# Substitutions in a minibinder, step by step

The target is a mannosyl-glycoprotein endo-beta-N-acetylglucosamidase-like domain-containing protein from Bacteroidota.

Target sequence: MKKIVFALLLLVFNQSVQSQQSNKPKLQAMYDAIKAAGILHPDFVMAQCIQETGWLSCKKCCLRYHNLFGFYIKGNKCKKFESDEECIAYYKTWQDKRYTKWRKKHPKADYYHFLKSVGYATGDKYTAELKPKVAWVRKNLKL

Starting binder: QRDRLADDDDPEDEEAHKLYLRLLRARGTPEAGAIFDEFERAAKDRPYFALALESARRRFGRQ

Structure prediction before any mutation:
């Protein structure tokens, strides 16, 4: 009795973990691409990607345009990219321009403060939701 | 009410991005050298281009 119940509980738990792990190789590949581009704070930037794309699974968001990080243009429209690689390259050049000077003027502020300064994470809900995803990236994805 | 990244449509941002993207697409080909030369000319006295060019040199090299 106890051994059968214990085995069933482990089977159910393992199926839940297996479902999360089935999406993990895609998330890992994205994290590797962000790092390979030389993007600063790649754990935070991967968390932005997770937030904006629903773990790379959202069907009704800007992901359909390879917009991984929630770039919006005039009229609240998704910025469109031809590939994930193009969007990552855009983030890198966007970050170089805006973050480099900003960090010199704000030497004690972290990347969350930068994101708030550019209008990304202005609500407490966004900050509260993003921070757990940063922790998830650090725990679950290889550097 | 939406916490999203706004793109300000700065023409200098788009110019630097297009050069960087051309290098990315041409990596490992003979055309990469000519694109690097163009990027280096465009980056002269333009600090934000110089940062993008430095990133491109680190990632792609001039090989």
């Amino acid at each position: 009795m106890k051994k059968i119940v214990f085995a069933l509980l482990l089977l159910v738990f393992n199926q839940s973990v297996q479902s999360q792990q089935s999406n993990k190789p895609k998330l890992q590949a994205m994290y590797d691409a962000i790092k390979a581009a030389g993007i600063l704070h790649p754990d935070f930037v991967m968390a932005q990607c997770i937030q904006e794309t629903g773990w790379l699974s959202c069907k009704k968001c800007c992901l359909r345009y390879h917009n991984l990080f929630g770039f919006y243009i005039k009229g609240n429209k998704c910025k469109k990219f031809e590939s994930d690689e193009e969007c990552i390259a855009y983030y890198k050049t966007w970050q170089d321009k805006r973050y480099t000077k900003w960090r010199k003027k704000h030497p004690k502020a972290d990347y969350y403060h930068f994101l708030k300064s550019v209008g990304y994470a202005t609500g407490d809900k966004y900050t509260a939701e993003l921070k757990p995803k940063v922790a998830w990236v650090r725990k679950n994805l290889k550097l | 009410q939406r916490d999203r990244l706004a793109d300000d449509d700065d023409p200098e941002d788009e110019e630097a991005h297009k050069l960087y993207l051309r290098l990315l697409r041409a990596r490992g080909t003979p055309e990469a050298g000519a694109i690097f030369d163009e990027f280096e000319r465009a980056a002269k006295d333009r600090p934000y281009f110089a940062l993008a060019l430095e990133s491109a040199r680190r990632r792609f090299g001039r090989q």

All structures and outcomes here are computed, not measured in an experiment.

## Step 1: Ala6Asp, His17Tyr and Tyr48Asn

Is the starting binder, our first baseline, improved by Ala6Asp, His17Tyr and Tyr48Asn?

Result: It appears not; predicted binding worsens. In the baseline, loop residue Ala6 grazes target Tyr72 and Trp94, His17 in helix 1 rests on target Ala89 and Tyr90, and Tyr48 in helix 3 lies against target Lys97. The variant cannot be placed reliably, and the three effects cannot be separated here.

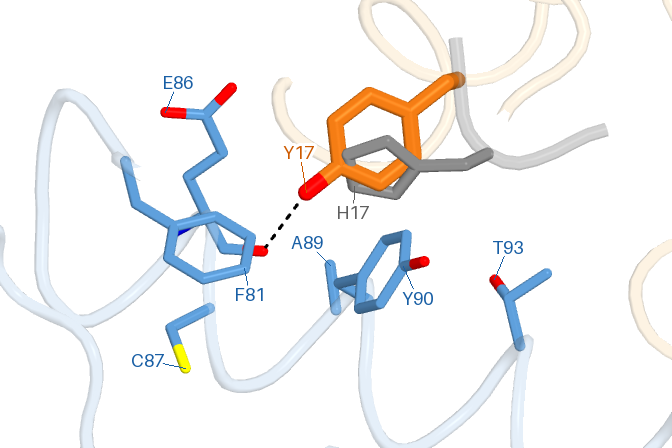
His17Tyr, with the old side chain gray, the new one orange, and target residues including Ala89 and Tyr90 blue. Dashes in these pictures mark polar contacts in a single prediction; the description keeps to bonds found in a majority of the models.

## Step 2: His17Tyr

Is His17Tyr alone a help, a hindrance, or neither?

Result: A predicted hindrance. No dependable bound arrangement emerges. Tyrosine's larger ring may fit poorly where histidine meets target Ala89 and Tyr90.

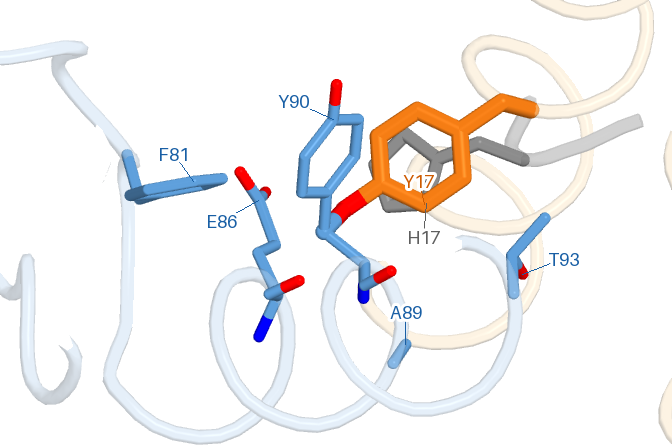
His17Tyr beside target Glu86, Ala89 and Tyr90.

## Step 3: Leu5Phe, Asp7Asn and Asp10Val

Does the variant with Leu5Phe, Asp7Asn and Asp10Val bind more tightly than the baseline?

Result: No; modelled binding is weaker. In the baseline's opening loop, Leu5 nestles among target aromatics, including Phe71 and Trp94, while Asp7 and Asp10 form salt bridges with target Lys79 and Lys97. Lost charge or added bulk could be responsible, but the new contacts are uncertain.

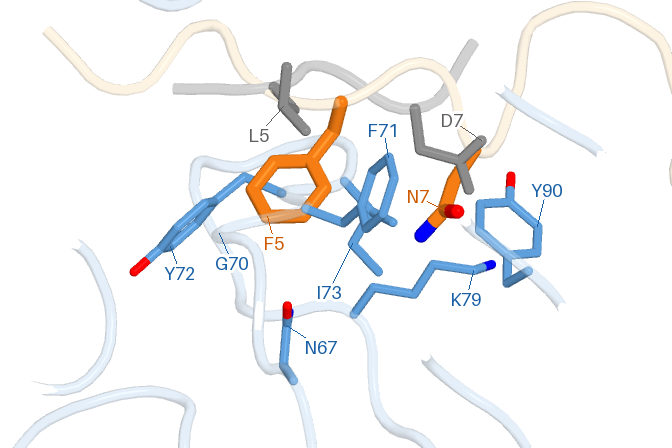
Leu5Phe and Asp7Asn laid onto the earlier pose, near target Phe71, Tyr72 and Lys79.

## Step 4: Leu21Tyr

Does Leu21Tyr impair binding?

Result: No, it greatly improves predicted binding and becomes the baseline. Leu21 in helix 1 rests against target Glu86. Tyrosine keeps that contact, extends to target Glu82 and Glu85, and hydrogen-bonds to Glu82 and Ser83. A ring tipped with a hydroxyl plausibly suits this acidic patch better than a hydrocarbon does. Nearby, binder His17 gains a hydrogen bond and Lys18 a salt bridge, both with target Glu86.

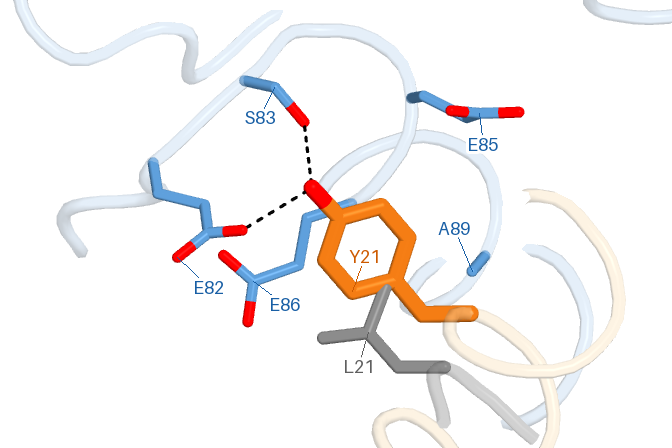
Leu21Tyr among target Glu82, Ser83, Glu85 and Glu86.

## Step 5: Tyr48Met

What is the expected outcome of Tyr48Met?

Result: Probably much diminished binding. Both side chains lie against target Lys97, so the contacts offer little explanation. A flat ring may support the lysine's hydrocarbon stem better than flexible methionine can.

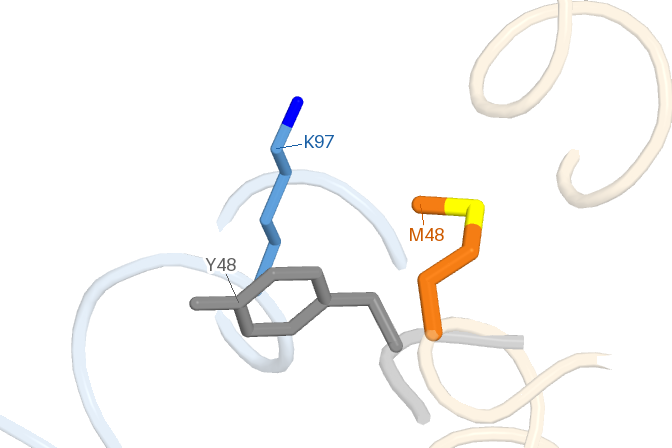
Tyr48Met beside target Lys97.

## Step 6: Ser55Ile

Would Ser55Ile make the binder better?

Result: Probably not; it looks far worse. Ser55 in helix 3 hydrogen-bonds to target Asp96. Isoleucine still touches that aspartate but has no hydroxyl, which likely deprives the charged group of a polar partner.

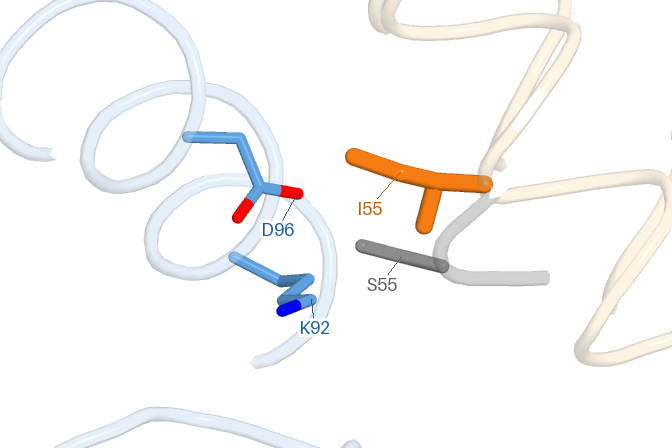
Ser55Ile beside target Lys92 and Asp96.

## Step 7: Asp3Ser, His17Phe and Leu51Ile

Is the binder improved by Asp3Ser, His17Phe and Leu51Ile?

Result: It appears not; predicted binding worsens sharply, and the binder shifts. In the loop, Ser3 trades target Ala121 for Tyr126. Phe17 touches more of the target helix but cannot keep histidine's hydrogen bond to target Glu86. In helix 3, Ile51 loses target Thr100. Any of these could contribute.

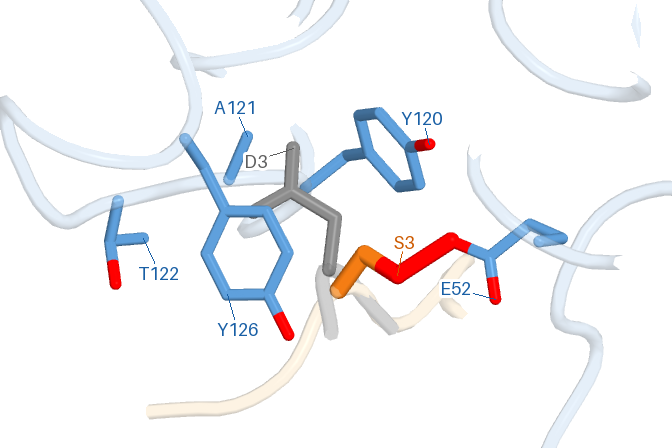
Asp3Ser near target Tyr120, Ala121 and Tyr126.

## Step 8: Leu24Ile

What is your verdict on Leu24Ile: a help, a hindrance, or neither?

Result: A large hindrance, by prediction. Leu24 in helix 1 fits against target Ala37 and Glu85, whereas the variant has no trustworthy placement. Isoleucine branches closer to the backbone, which may spoil the fit or strain the helix.

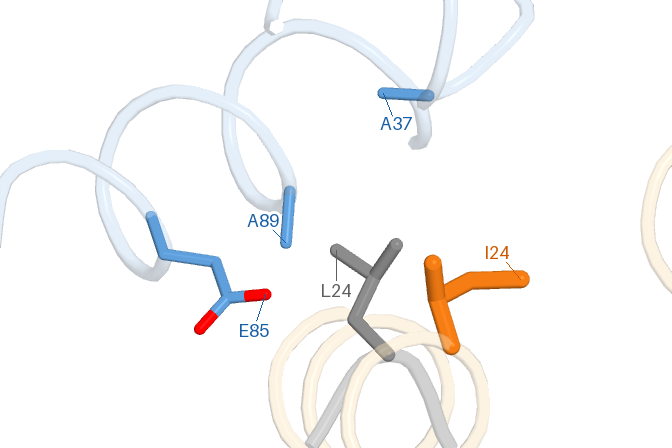
Leu24Ile laid onto the earlier pose, near target Ala37, Glu85 and Ala89.

## Step 9: Asp3Ser, His17Phe and Tyr20Val

Do Asp3Ser, His17Phe and Tyr20Val tighten binding?

Result: No; computed binding is far weaker, with the complex left uncertain. Baseline Tyr20 in helix 1 spans target Ala89, Lys92 and Thr93 and hydrogen-bonds to the backbone of target Ala37. Valine lacks both the reach and the hydroxyl, though its effect is entangled with the changes at binder positions 3 and 17.

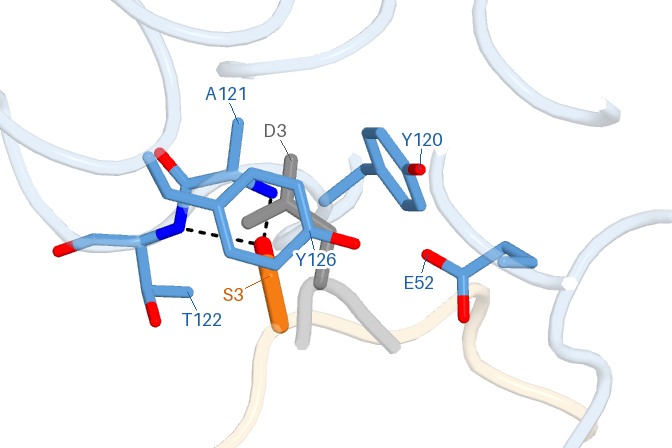
Asp3Ser near target Tyr120, Ala121 and Thr122.

## Step 10: Tyr20Trp, Tyr21Phe and Ala52Glu

Do Tyr20Trp, Tyr21Phe and Ala52Glu impair binding?

Result: Yes, predicted binding is severely impaired. The tyrosines lose their hydroxyls, and Ala52 in helix 3, which only brushes target Thr93 and Asp96, becomes larger and acidic. Missing hydrogen bonds, crowding or charge repulsion might matter, but no reliable structure distinguishes them.

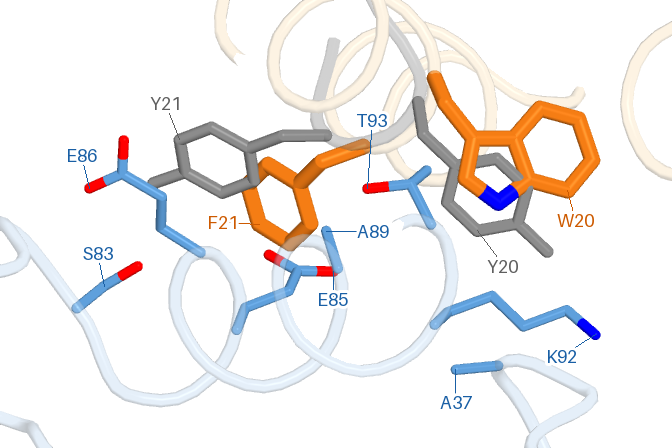
Tyr21Phe and Tyr20Trp laid onto the earlier pose, near target Ala37, Ser83, Glu86 and Thr93.

## Step 11: Leu5Ser, Ala6Gly and Arg46Asn

What should we expect from Leu5Ser, Ala6Gly and Arg46Asn?

Result: Probably improved binding, and all three enter the baseline. Ser5 gives up leucine's aromatic contacts and its backbone hydrogen bond to target Tyr72. Gly6 still grazes that tyrosine, and loop position 46 has no lasting target contact before or after.

Binder Asp8 now lies against target Phe71 and pairs its backbone with that of Tyr72, while binder Asp7 loses its salt bridge to target Lys79. A more flexible loop may be settling into a better arrangement, although no single substitution can take the credit.

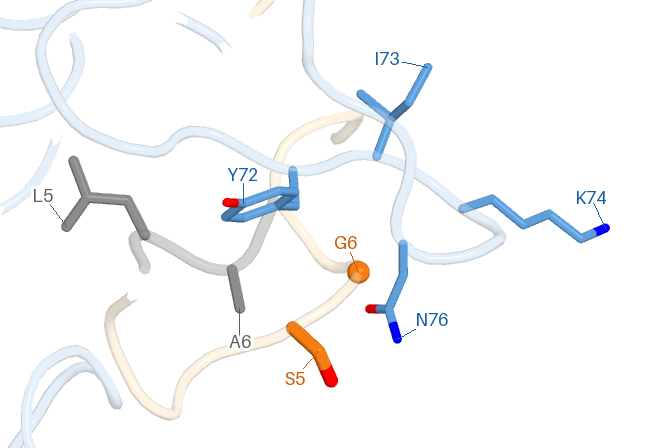
Leu5Ser and Ala6Gly near target Tyr72, Ile73 and Lys74, with the old binder laid onto the new pose.

## Step 12: Leu51Ile

Would Leu51Ile alone make the binder better?

Result: Probably not; it looks much worse. Leucine reaches target Asp96 and Thr100, but isoleucine keeps only Asp96, as in step 7. Since the side chains are isomers, shape seems to matter here.

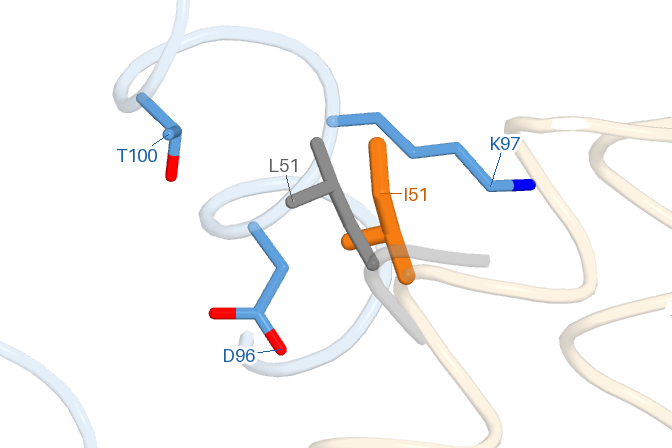
Leu51Ile beside target Asp96, Lys97 and Thr100.

## Step 13: Asp3Ser

Is the binder improved by Asp3Ser alone?

Result: It appears not; predicted binding hardly changes, and the baseline stays. Either residue merely skims target Gly119, Tyr120 and Thr122, suggesting that the charge is dispensable in this loop arrangement.

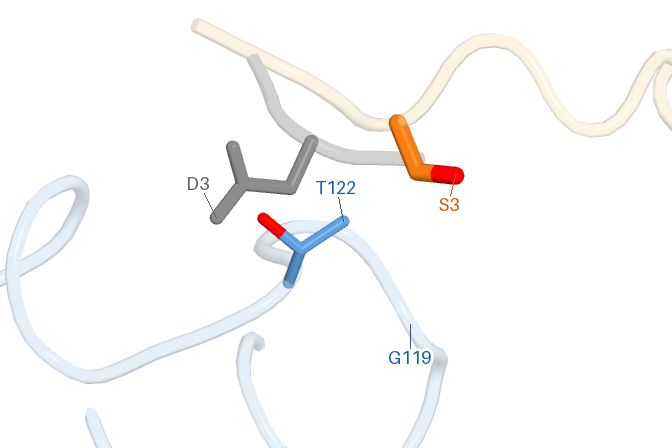
Asp3Ser near target Gly119 and Thr122.

## Step 14: Glu12Asp, Tyr21Phe and Leu24Phe

Are Glu12Asp, Tyr21Phe and Leu24Phe a help, a hindrance, or neither?

Result: A major predicted hindrance. These helix 1 substitutions shorten the acid that pairs with target Lys97, remove the hydroxyl facing target Glu82 and Ser83, and add bulk beside target Glu85. Each is a possible cause, as the variant's position is unresolved.

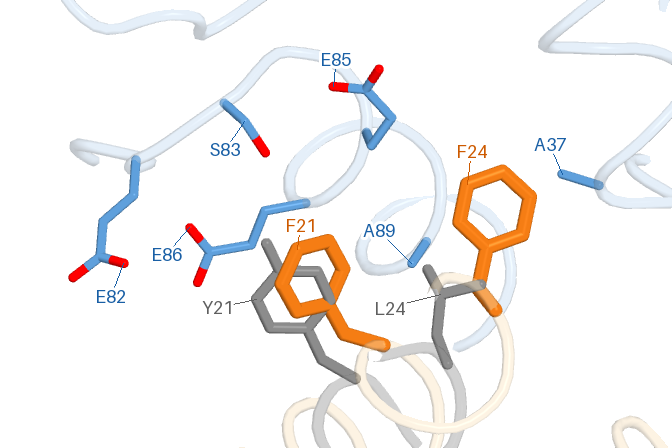
Tyr21Phe and Leu24Phe near target Glu82, Ser83 and Glu85.

## Step 15: Glu12Tyr

Does the Glu12Tyr variant bind more tightly than the baseline?

Result: No; modelled binding is much weaker. The salt bridge to target Lys97 disappears, and tyrosine finds no stable partner. Binder Asp8 also loses its hold on target Phe71 and Tyr72, so the glutamate may help position the neighbouring loop.

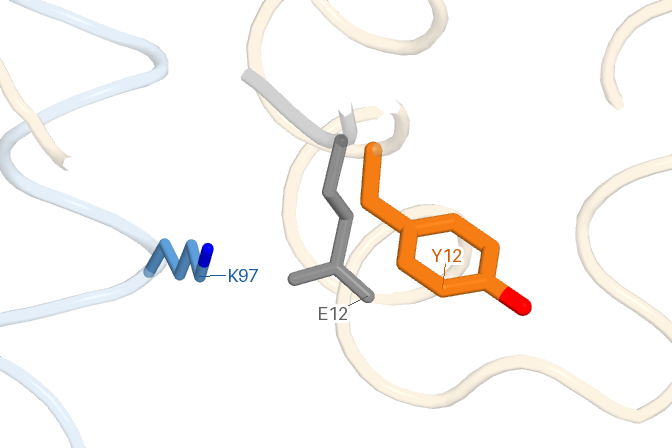
Glu12Tyr near target Lys97.

## Step 16: Asp3Leu

Does Asp3Leu impair binding?

Result: Yes, predicted binding is impaired. Leucine gains contact with target Tyr126, but binder Arg4 trades target Tyr120 for Asn76, and binder Asp8 loses target Phe71 and a hydrogen bond to Tyr72. The new hydrophobic contact may draw the loop away from more useful ones.

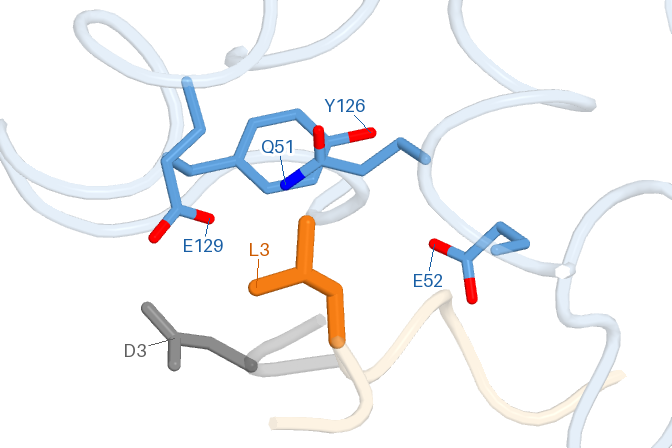
Asp3Leu near target Glu52 and Tyr126, with the old binder laid onto the new pose.

## Step 17: Asp3Ser, Asp13Asn and Ser55Arg

What is the expected outcome of Asp3Ser, Asp13Asn and Ser55Arg?

Result: Probably greatly diminished binding, with no credible bound structure. Asp13Asn removes the helix 1 charge that pairs with target Lys97 and Arg98, and Ser55Arg puts a long side chain where serine hydrogen-bonds to target Asp96. Because Asp3Ser alone is tolerated, suspicion falls on these other substitutions.

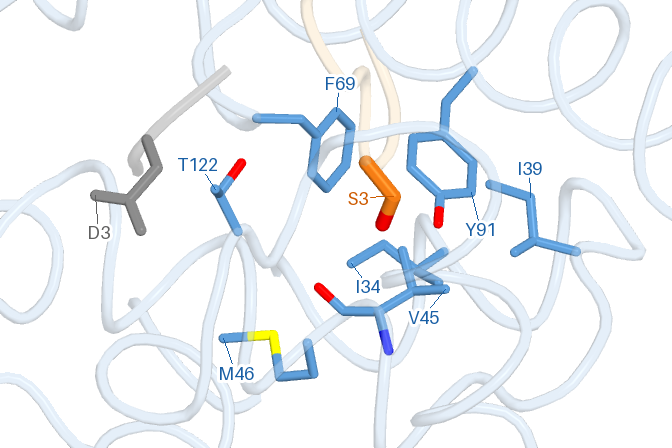
Asp3Ser laid onto the earlier pose, with target Phe69, Tyr91 and Thr122.

## What the predictions favor

The best design comes from step 11 and carries Leu5Ser, Ala6Gly, Leu21Tyr and Arg46Asn. Its predicted binding is far better than the starting binder's.

Final sequence: QRDRSGDDDDPEDEEAHKLYYRLLRARGTPEAGAIFDEFERAAKDNPYFALALESARRRFGRQ

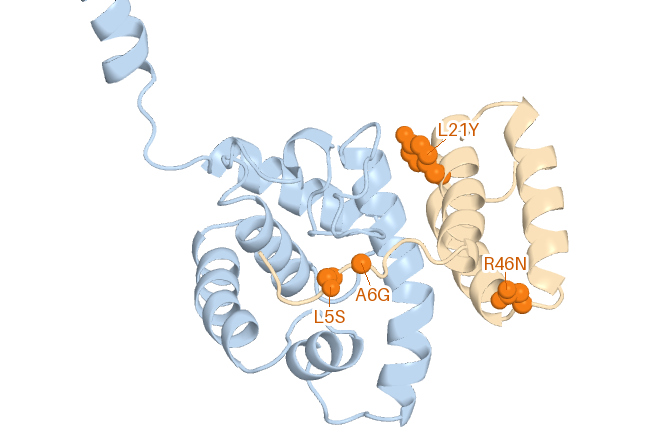
The final complex, with the target pale blue, the binder pale orange, and side chains that differ from the start as orange spheres.

Along binder helix 1, the predictions favor rings that can hydrogen-bond to the target's acidic patch: Tyr21 for target Glu82 and Ser83, and His17 for target Glu86. Binder Tyr20 and Leu24 supply packing, while Arg25 and Arg27 pair with target Glu82 and Glu85.

The target's basic residues appear to want acids. Binder Asp10, Glu12 and Asp13 gather around target Lys97, with Asp13 also reaching Arg98, and binder Glu14 meets target Lys79. Of these, only Glu12 is tested alone.

On helix 3, the predictions favor aromatic Tyr48 against target Lys97, Leu51 reaching target Thr100, and small, polar Ser55 beside target Asp96. The opening loop fares best in a design with small residues at positions 5 and 6 and with Asp8 against the backbone of target Tyr72.

The substitutions to avoid, by prediction, are isoleucine at binder positions 24, 51 or 55, tyrosine at 12 or 17, methionine at 48, and leucine at 3, where aspartate and serine serve about equally well.